# A nanobody against a Lactobacillaceae 3-hydroxyacyl-CoA dehydrogenase family protein

Target sequence: MLNTMLTPFLEDAAYLWGNDIVDAPTVDRTWMIGTGAPEGPFGIIDKVGLRTFYSIEQQRVADKPAYQPMLTKIKQMIDQQLLGIETGHGFYTYPDPAYLKPNFLS

Starting nanobody (VHH) sequence: QVQLQESGGGLVQPGGSLRLSCAASGLTFDIVALGWFRQAPGKEREFVAMISRRKSYTDYADSVKGRFTISRDNGKNTVYLQMDSLKPEDTAVYYCAAQKLGVFGRRLLLEFDSWGQGTQVTVSS

Backbone model:
Amino acid sequence: MLNTMLTPFLEDAAYLWGNDIVDAPTVDRTWMIGTGAPEGPFGIIDKVGLRTFYSIEQQRVADKPAYQPMLTKIKQMIDQQLLGIETGHGFYTYPDPAYLKPNFLS
Amino acid sequence: QVQLQESGGGLVQPGGSLRLSCAASGLTFDIVALGWFRQAPGKEREFVAMISRRKSYTDYADSVKGRFTISRDNGKNTVYLQMDSLKPEDTAVYYCAAQKLGVFGRRLLLEFDSWGQGTQVTVSS
Repeated sequence: MLNTMLTPFLEDAAYLWGNDIVDAPTVDRTWMIGTGAPEGPFGIIDKVGLRTFYSIEQQRVADKPAYQPMLTKIKQMIDQQLLGIETGHGFYTYPDPAYLKPNFLS
Repeated sequence: QVQLQESGGGLVQPGGSLRLSCAASGLTFDIVALGWFRQAPGKEREFVAMISRRKSYTDYADSVKGRFTISRDNGKNTVYLQMDSLKPEDTAVYYCAAQKLGVFGRRLLLEFDSWGQGTQVTVSS
């Protein structure tokens, strides 16, 4: 279950990616290097599930134009059956996603 | 870290043109935009122009709109500033700067935190 403190963090990451400011692996790498966390926000979205994240964000940003690009891109992934870990494919491919590879942080 | 190398400065008459270049090298994976700032003697450094690395959108200071054009190469690690219709007020040291993705607390942030050594542009009659 996605908690209230986690949602703004994932939303910030999705905003950057949705507006094509930064790609998803770069956001995750930066977060993991900067905090020591074992995964970044896009790895987390893959665990939560893209449908769940999409549903939550539709409610949160319905009237915010700056967030519509990320909703569109997530919907496109959902339509391609890229739902995250549950389908084996989301922002990464499972069970051996790129952020678990030895050289991801280098 | 990242290294930023400017070139193309010089002396030019009012109404003239110059083209500045900036090449980014080293650790560049977290650069999201490249841009130009300038600093005239006795004044604070001011924003001039920027261009995003991934999406081709740009921003300009009001004082240079219509006269300056920022662009980048296909590799996205070199940017150019075409300066036309130059005025004496444009005289300054021009600095290349990189906007990077970073972490502060539990937030992701964008900030200009890497700078070149600067290149002098002098516009005088």

Residues are numbered sequentially along each chain, not by an antibody scheme. All structures and changes in binding described here were predicted, not measured.

The site centred on a target loop, Asp20 to Asp23, with nonpolar Ile21 and Val22 between the two acids. Neighbouring helices presented Asp12, Ala13 and Leu16 on one side, and Val27, Arg29, Thr30, Trp31 and Ile33 on the other.

In the starting nanobody, Arg54 and Lys55 of CDR2 met the loop, while Phe29 and Val32 of CDR1 rested on the target's Arg29, Ile33 and Val22. CDR3 laid Leu101, Val103, Leu108 and Leu110 across the helices, and its Arg107 paired with target Asp12. Each round was compared with the baseline, the best design up to that point.

## CDR2 and the acidic loop

Round 1 introduced K55M, and predicted affinity increased. The binder's Lys55 had lain against target Asp20 without forming a salt bridge, whereas methionine reached along the whole loop from Asp20 to Asp23. Binder Ser56 gained a hydrogen bond to Asp20, and Tyr57 paired backbones with Asp20 and settled against Ile21. Binder Arg54 gave up its Asp20 salt bridge and its contact with Val22. A flexible, uncharged side chain apparently suited the loop's nonpolar middle, and this design became the baseline.

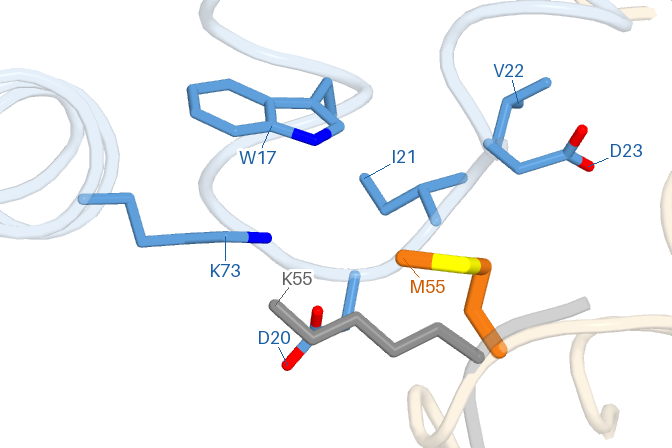
K55M beside target Asp20 to Asp23, with the old binder laid onto the new pose; the old side chain is gray, the new one orange and the target's residues blue. These views use one predicted model apiece and draw its polar contacts as dashes; only those that persist from model to model count as bonds in the text.

In round 2, S52N caused a large decrease in predicted affinity. The binder's Ser52 had only grazed target Asp20 and Ile21, yet with asparagine the nanobody could not be placed reliably. There may have been too little room for the larger amide.

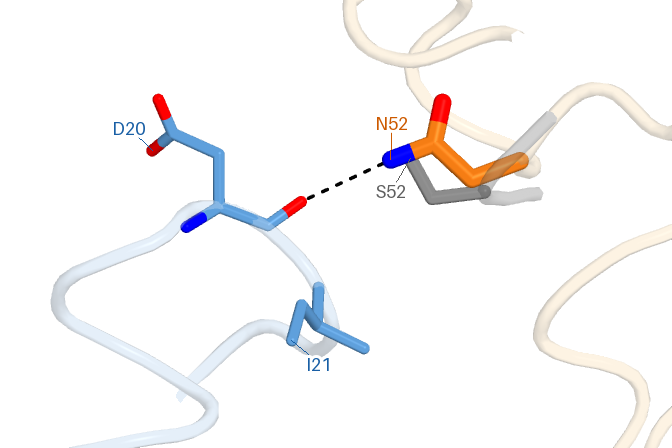
S52N with target Asp20 and Ile21.

## The surface around target Val22, Val27 and Leu16

Round 3 tried L101N in CDR3, and predicted affinity fell sharply. Leucine had covered the target's Val27 and Thr30, and no dependable binding mode emerged for the variant. Asparagine is similar in size, so its polarity was the likely problem on this largely nonpolar patch.

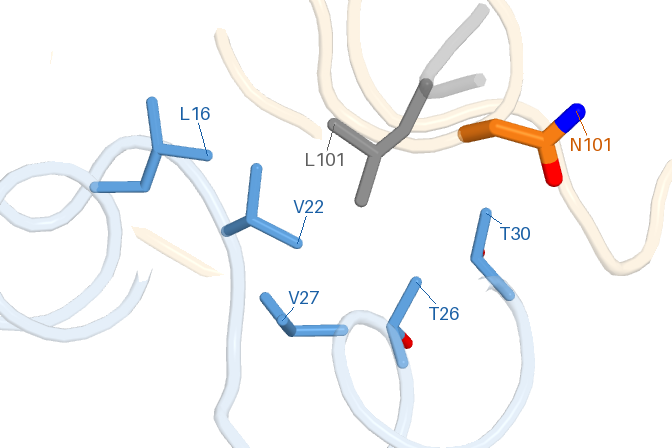
L101N laid onto the earlier pose, near target Val22, Val27 and Thr30.

V32T+L101G+G105N, in round 4, also decreased predicted affinity greatly. It put a hydroxyl where binder Val32 met target Val22, removed the leucine covering Val27 and Thr30, and replaced a CDR3 glycine that had no lasting contact. The pose became uncertain. Losing Leu101 was a plausible cause given round 3, but the three substitutions could not be separated.

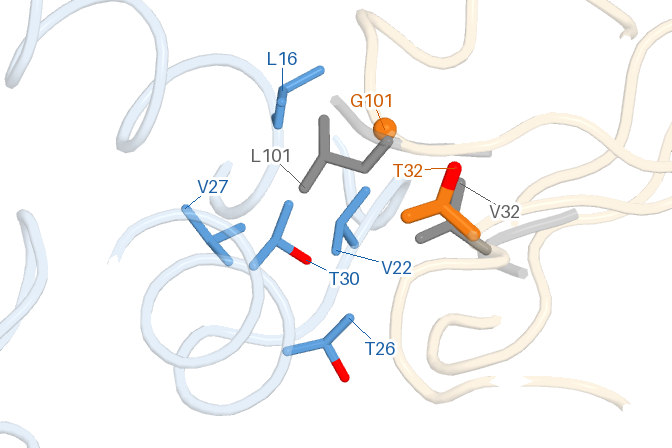
L101G and V32T laid onto the earlier pose, near target Val22, Val27 and Thr30.

Round 5 combined V32Y+R54N+R106I, with a steep drop in predicted affinity. The binder's Val32, Arg54 and Arg106 had touched target Val22, Asp23 and Met5, respectively, and the variant had no convincing placement. Tyrosine may have crowded Val22, though either lost arginine could also have mattered.

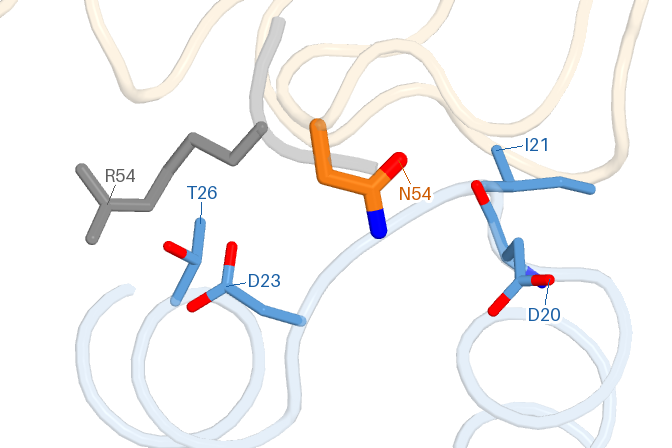
R54N laid onto the earlier pose, near target Asp20 and Asp23.

Round 6 made the single substitution L110G, and predicted affinity decreased heavily. The binder's Leu110 had only brushed target Leu16 and Ile21, which hardly explained why the model no longer settled on a pose. The leucine may have supported the shape of CDR3, which a flexible glycine would loosen.

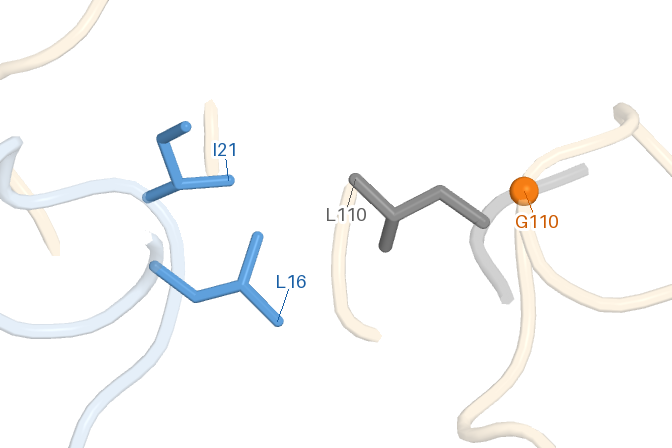
L110G laid onto the earlier pose, beside target Leu16 and Ile21.

## CDR3 and CDR1 at target Thr30

With G102Q in round 7, predicted affinity increased greatly. Glutamine, like the glycine before it, made only marginal contact with target Thr30. The gains lay elsewhere: binder Phe29 reached Thr30, Ser52 formed a hydrogen bond to the backbone of target Ile21, and the backbone of Leu108 formed one to target Asp12. Replacing glycine may have restricted CDR3 to a shape that seated the whole nanobody better. The baseline now carried K55M+G102Q.

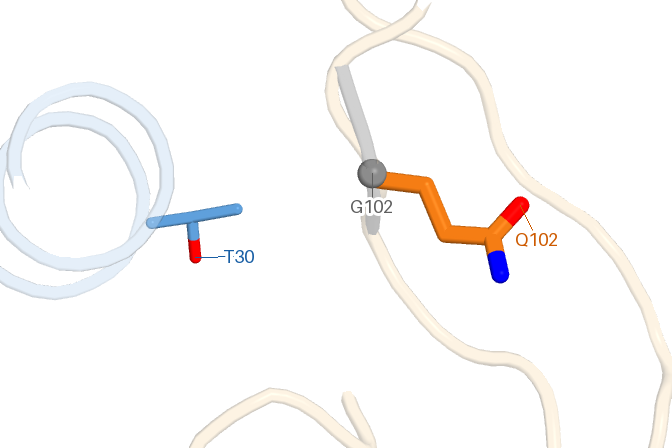
G102Q next to target Thr30.

Round 8, F29K, left predicted affinity essentially unchanged. The binder's phenylalanine had rested on target Arg29, Thr30 and Ile33. Lysine kept only Arg29 of these, bringing two positive charges close together, but also reached target Ser106 and bonded to its backbone. The new contact may have offset the losses, and the baseline kept phenylalanine.

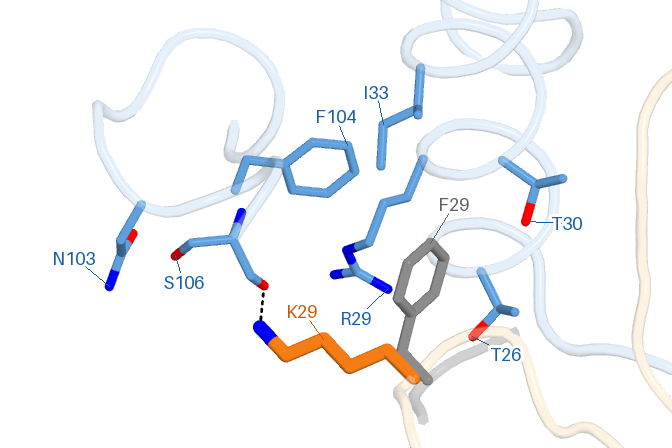
F29K among target Arg29, Thr30, Ile33 and Ser106.

## The loop backbone and the Asp12 helix

Round 9 brought S52T+S56L+L108W, and predicted affinity was far lower. Binder Ser52 and Ser56 had made hydrogen bonds to target Ile21 and Asp20, while Leu108 had fitted against Asp12, Ala13 and Trp31. The variant gave no trustworthy pose. Leucine has no hydroxyl to offer Asp20, and tryptophan may have been too large for the space at 108, but neither was tested alone.

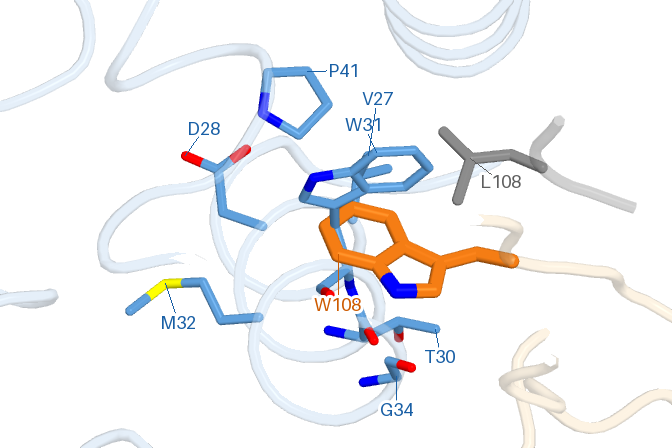
L108W laid onto the earlier pose, near target Val27, Thr30 and Trp31.

S52T on its own, in round 10, decreased predicted affinity. Threonine still lay against target Ile21 but lost the hydrogen bond to its backbone, and a new salt bridge from binder Arg54 to target Asp23 did not compensate. The added methyl probably fitted poorly so near the loop. The drop was smaller than in round 9, suggesting that one or both of the other substitutions had contributed there.

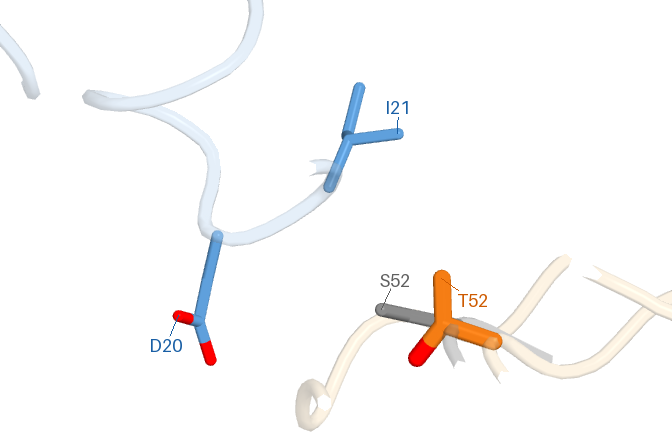
S52T beside target Asp20 and Ile21.

In round 11, Y57R made no appreciable difference to predicted affinity. Arginine kept the tyrosine's contacts with target Asp20 and Ile21 and added Asn19, exchanging the backbone pairing with Asp20 for a hydrogen bond to the Asn19 backbone. Binder Arg54 moved against Asp23, while Ser52 lost its packing on Ile21. It looked like an even trade, and Tyr57 stayed.

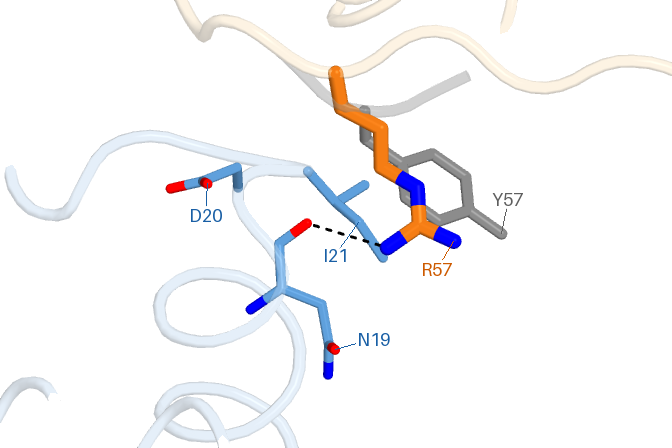
Y57R with target Asn19, Asp20 and Ile21.

## The helical face and its CDR1 edge

Round 12 tested D30E+L108I+L110H, giving a large decrease in predicted affinity. The binder's Asp30 had skimmed target Thr30, Leu108 had sat against Asp12, Ala13 and Trp31, and Leu110 had covered Leu16. No reliable complex was obtained. Branching near the backbone at 108 or a polar ring at 110 might have disturbed the packing, but the blame could not be apportioned.

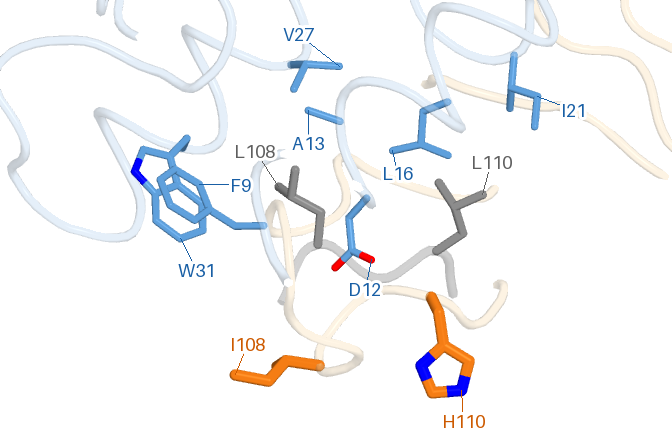
L108I and L110H laid onto the earlier pose, near target Asp12, Ala13, Leu16 and Trp31.

Round 13 isolated D30E, and predicted affinity again fell sharply. Glutamate made no lasting target contact, and the neighbouring binder Phe29 came away from target Arg29, Thr30 and Ile33. Since the charge was conserved, the shorter aspartate may have been holding CDR1 in shape. This substitution could account for much of the loss in round 12, which weakened the case against its two partners.

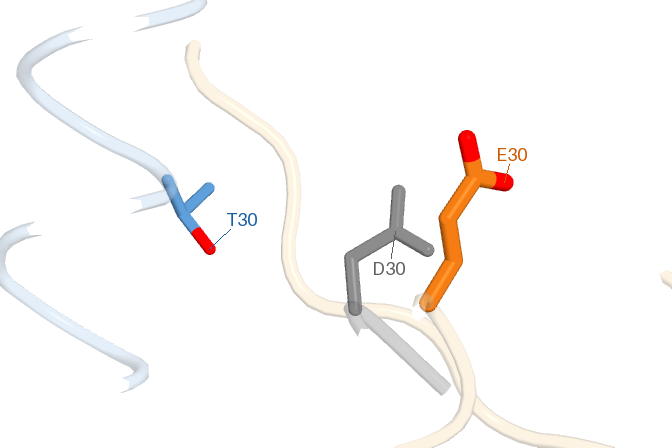
D30E near target Thr30.

## Contacts along the loop and beside it

For R54I+Y57K+R106G, in round 14, predicted affinity decreased greatly. Binder Arg54 had been loosely near target Asp23 and Thr26, and isoleucine packed against Val22 and Asp23. Lys57 formed a salt bridge to Asp20 and bonded to the Asn19 backbone, but lost the tyrosine's backbone pairing and packing. Gly106 kept only faint contacts with target Phe9 and Trp31. Meanwhile binder Ser52 lost hold of Ile21, and Phe29 left Thr30. The new contacts seem to have come at the expense of the overall fit, with no single substitution identifiable as the cause.

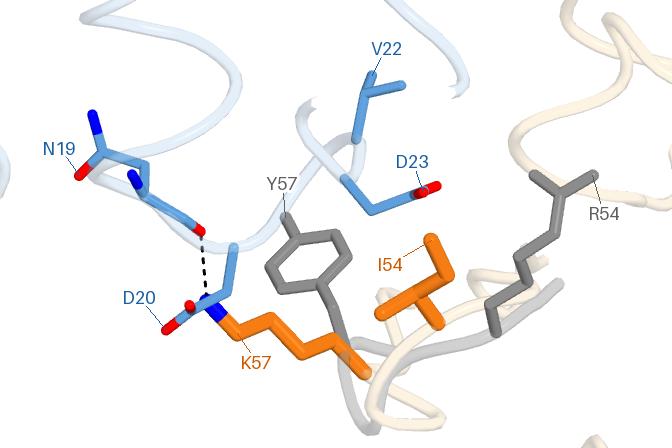
Y57K and R54I with target Asn19, Asp20, Val22 and Asp23, the old binder laid onto the new pose.

Predicted affinity held steady with L101I in round 15. Isoleucine kept target Thr30 and touched Val22 instead of Val27, while binder Ser52 and Met55 lost packing against Ile21. Set beside round 3, this suggested that nonpolar bulk mattered more at 101 than exact shape. Leucine was retained.

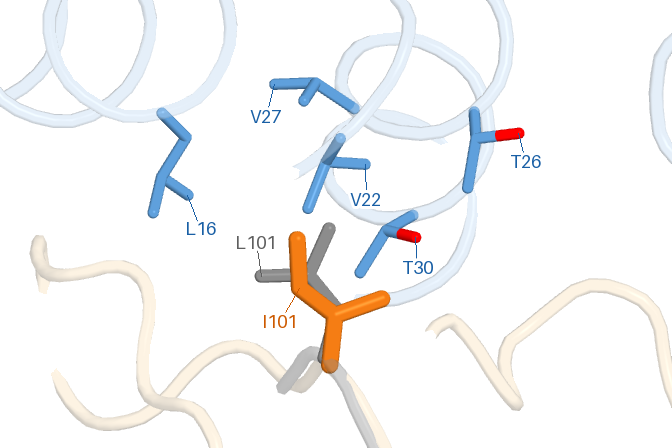
L101I among target Val22, Val27 and Thr30.

Round 16 introduced S52G, and the decrease in predicted affinity was large. Glycine lost both of serine's interactions with target Ile21. Binder Met55 also withdrew from Asp20 and Ile21, and Phe29 from Thr30. Some side chain at 52 seemed necessary to keep CDR2 seated on the loop.

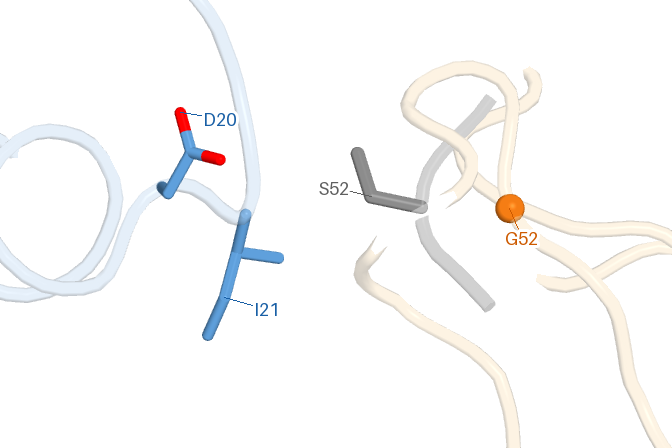
S52G near target Asp20 and Ile21.

R54H, in round 17, lowered predicted affinity. Histidine, like arginine, was only loosely in touch with target Asp23, but binder Ser52 lost its hydrogen bond to Ile21 and Val103 lost contact with target Gly34. The direct contacts explained little; arginine's charge may have helped at a distance near the acidic loop.

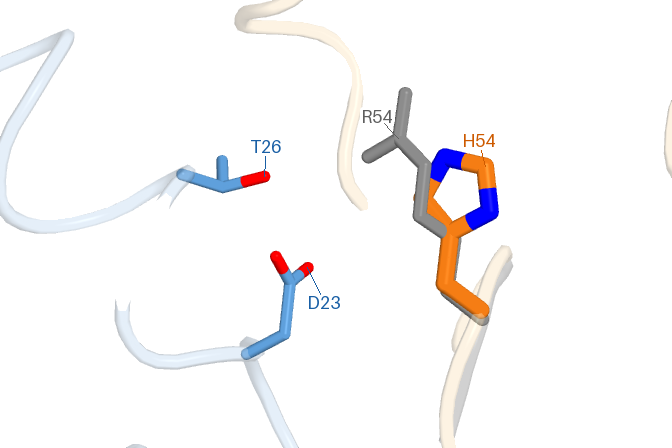
R54H near target Asp23 and Thr26.

Round 18 combined A33G+S52A+R106G, and predicted affinity increased. Binder position 33 had no steady target contact before or after. Ala52 still packed against target Ile21, though without serine's hydrogen bond. Gly106 reduced the arginine's glancing contacts with target Met5, Pro8, Phe9, Asp12 and Trp31 to just Phe9 and Trp31. Smaller residues may have eased the fit, but the contacts did not explain the gain, and R106G had also been part of the loss in round 14. All three substitutions joined the baseline, with none individually credited.

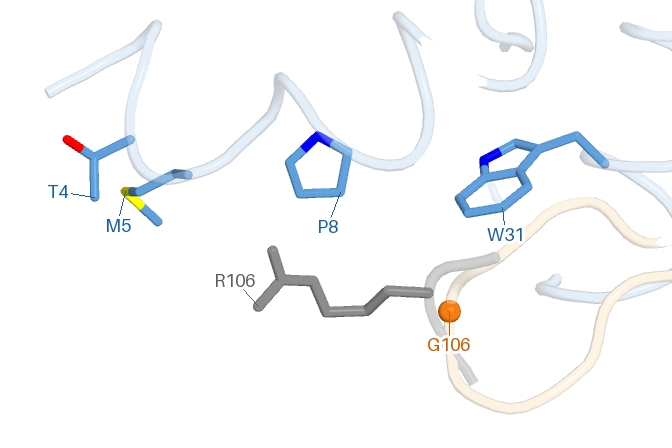
R106G with target Thr4, Met5, Pro8 and Trp31.

In round 19, F29D left predicted affinity about where it was. The binder's new aspartate formed a salt bridge with target Arg29 but gave up the ring's contacts with Thr30 and Ile33. Charge pairing apparently made up for the packing without surpassing it, so Phe29 remained.

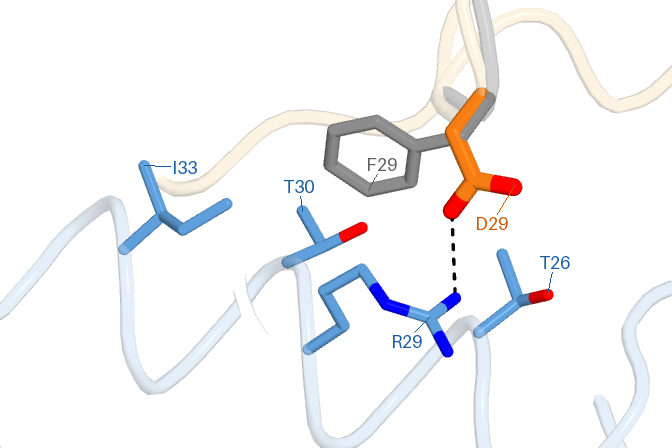
F29D beside target Arg29, Thr30 and Ile33.

## The resulting design

The best design came from round 18 and carried A33G+S52A+K55M+G102Q+R106G. Its predicted affinity was far higher than that of the starting nanobody, and its interface was modelled with confidence.

Final nanobody sequence: QVQLQESGGGLVQPGGSLRLSCAASGLTFDIVGLGWFRQAPGKEREFVAMIARRMSYTDYADSVKGRFTISRDNGKNTVYLQMDSLKPEDTAVYYCAAQKLQVFGGRLLLEFDSWGQGTQVTVSS

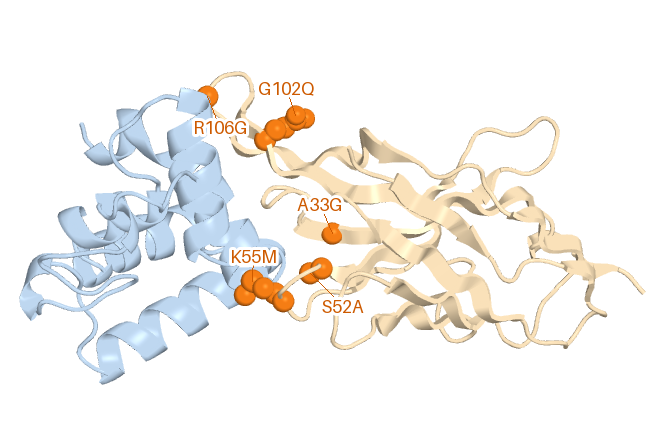
The whole final complex, with the target pale blue, the binder pale orange and the side chains that differ from the start as orange spheres.

## What the target wants from a binder

At the target's Asp20 to Asp23 loop, the predictions favored close packing and hydrogen bonds over added salt bridges. Binder Met55 spanned the loop, Ser56 and the Tyr57 backbone bonded to Asp20, and Val32 covered Val22. Position 52 needed a small side chain against Ile21: serine, or alanine as tested alongside A33G+R106G. Glycine, threonine and asparagine there all decreased predicted affinity, as did histidine in place of Arg54.

On the helices, the predictions favored a nonpolar CDR3 face, with leucine or isoleucine at 101 over target Thr30, Val103 and Leu108 against Trp31, and Leu110 on Leu16. Binder Arg107 and the Leu108 backbone engaged target Asp12. The preferences for Val32, Ser56 and Leu108 rested on their contacts and on combined substitutions, while Val103 and Arg107 were never varied.

Light contact did not make a position free to change. The predictions favored glutamine over glycine at binder position 102 and aspartate over glutamate at 30, probably for reasons of loop shape, and they argued against glycine at 110 as well as asparagine at 101. The most forgiving positions were 29, which accepted either charge, and 57, which accepted arginine, though none of those substitutions increased predicted affinity.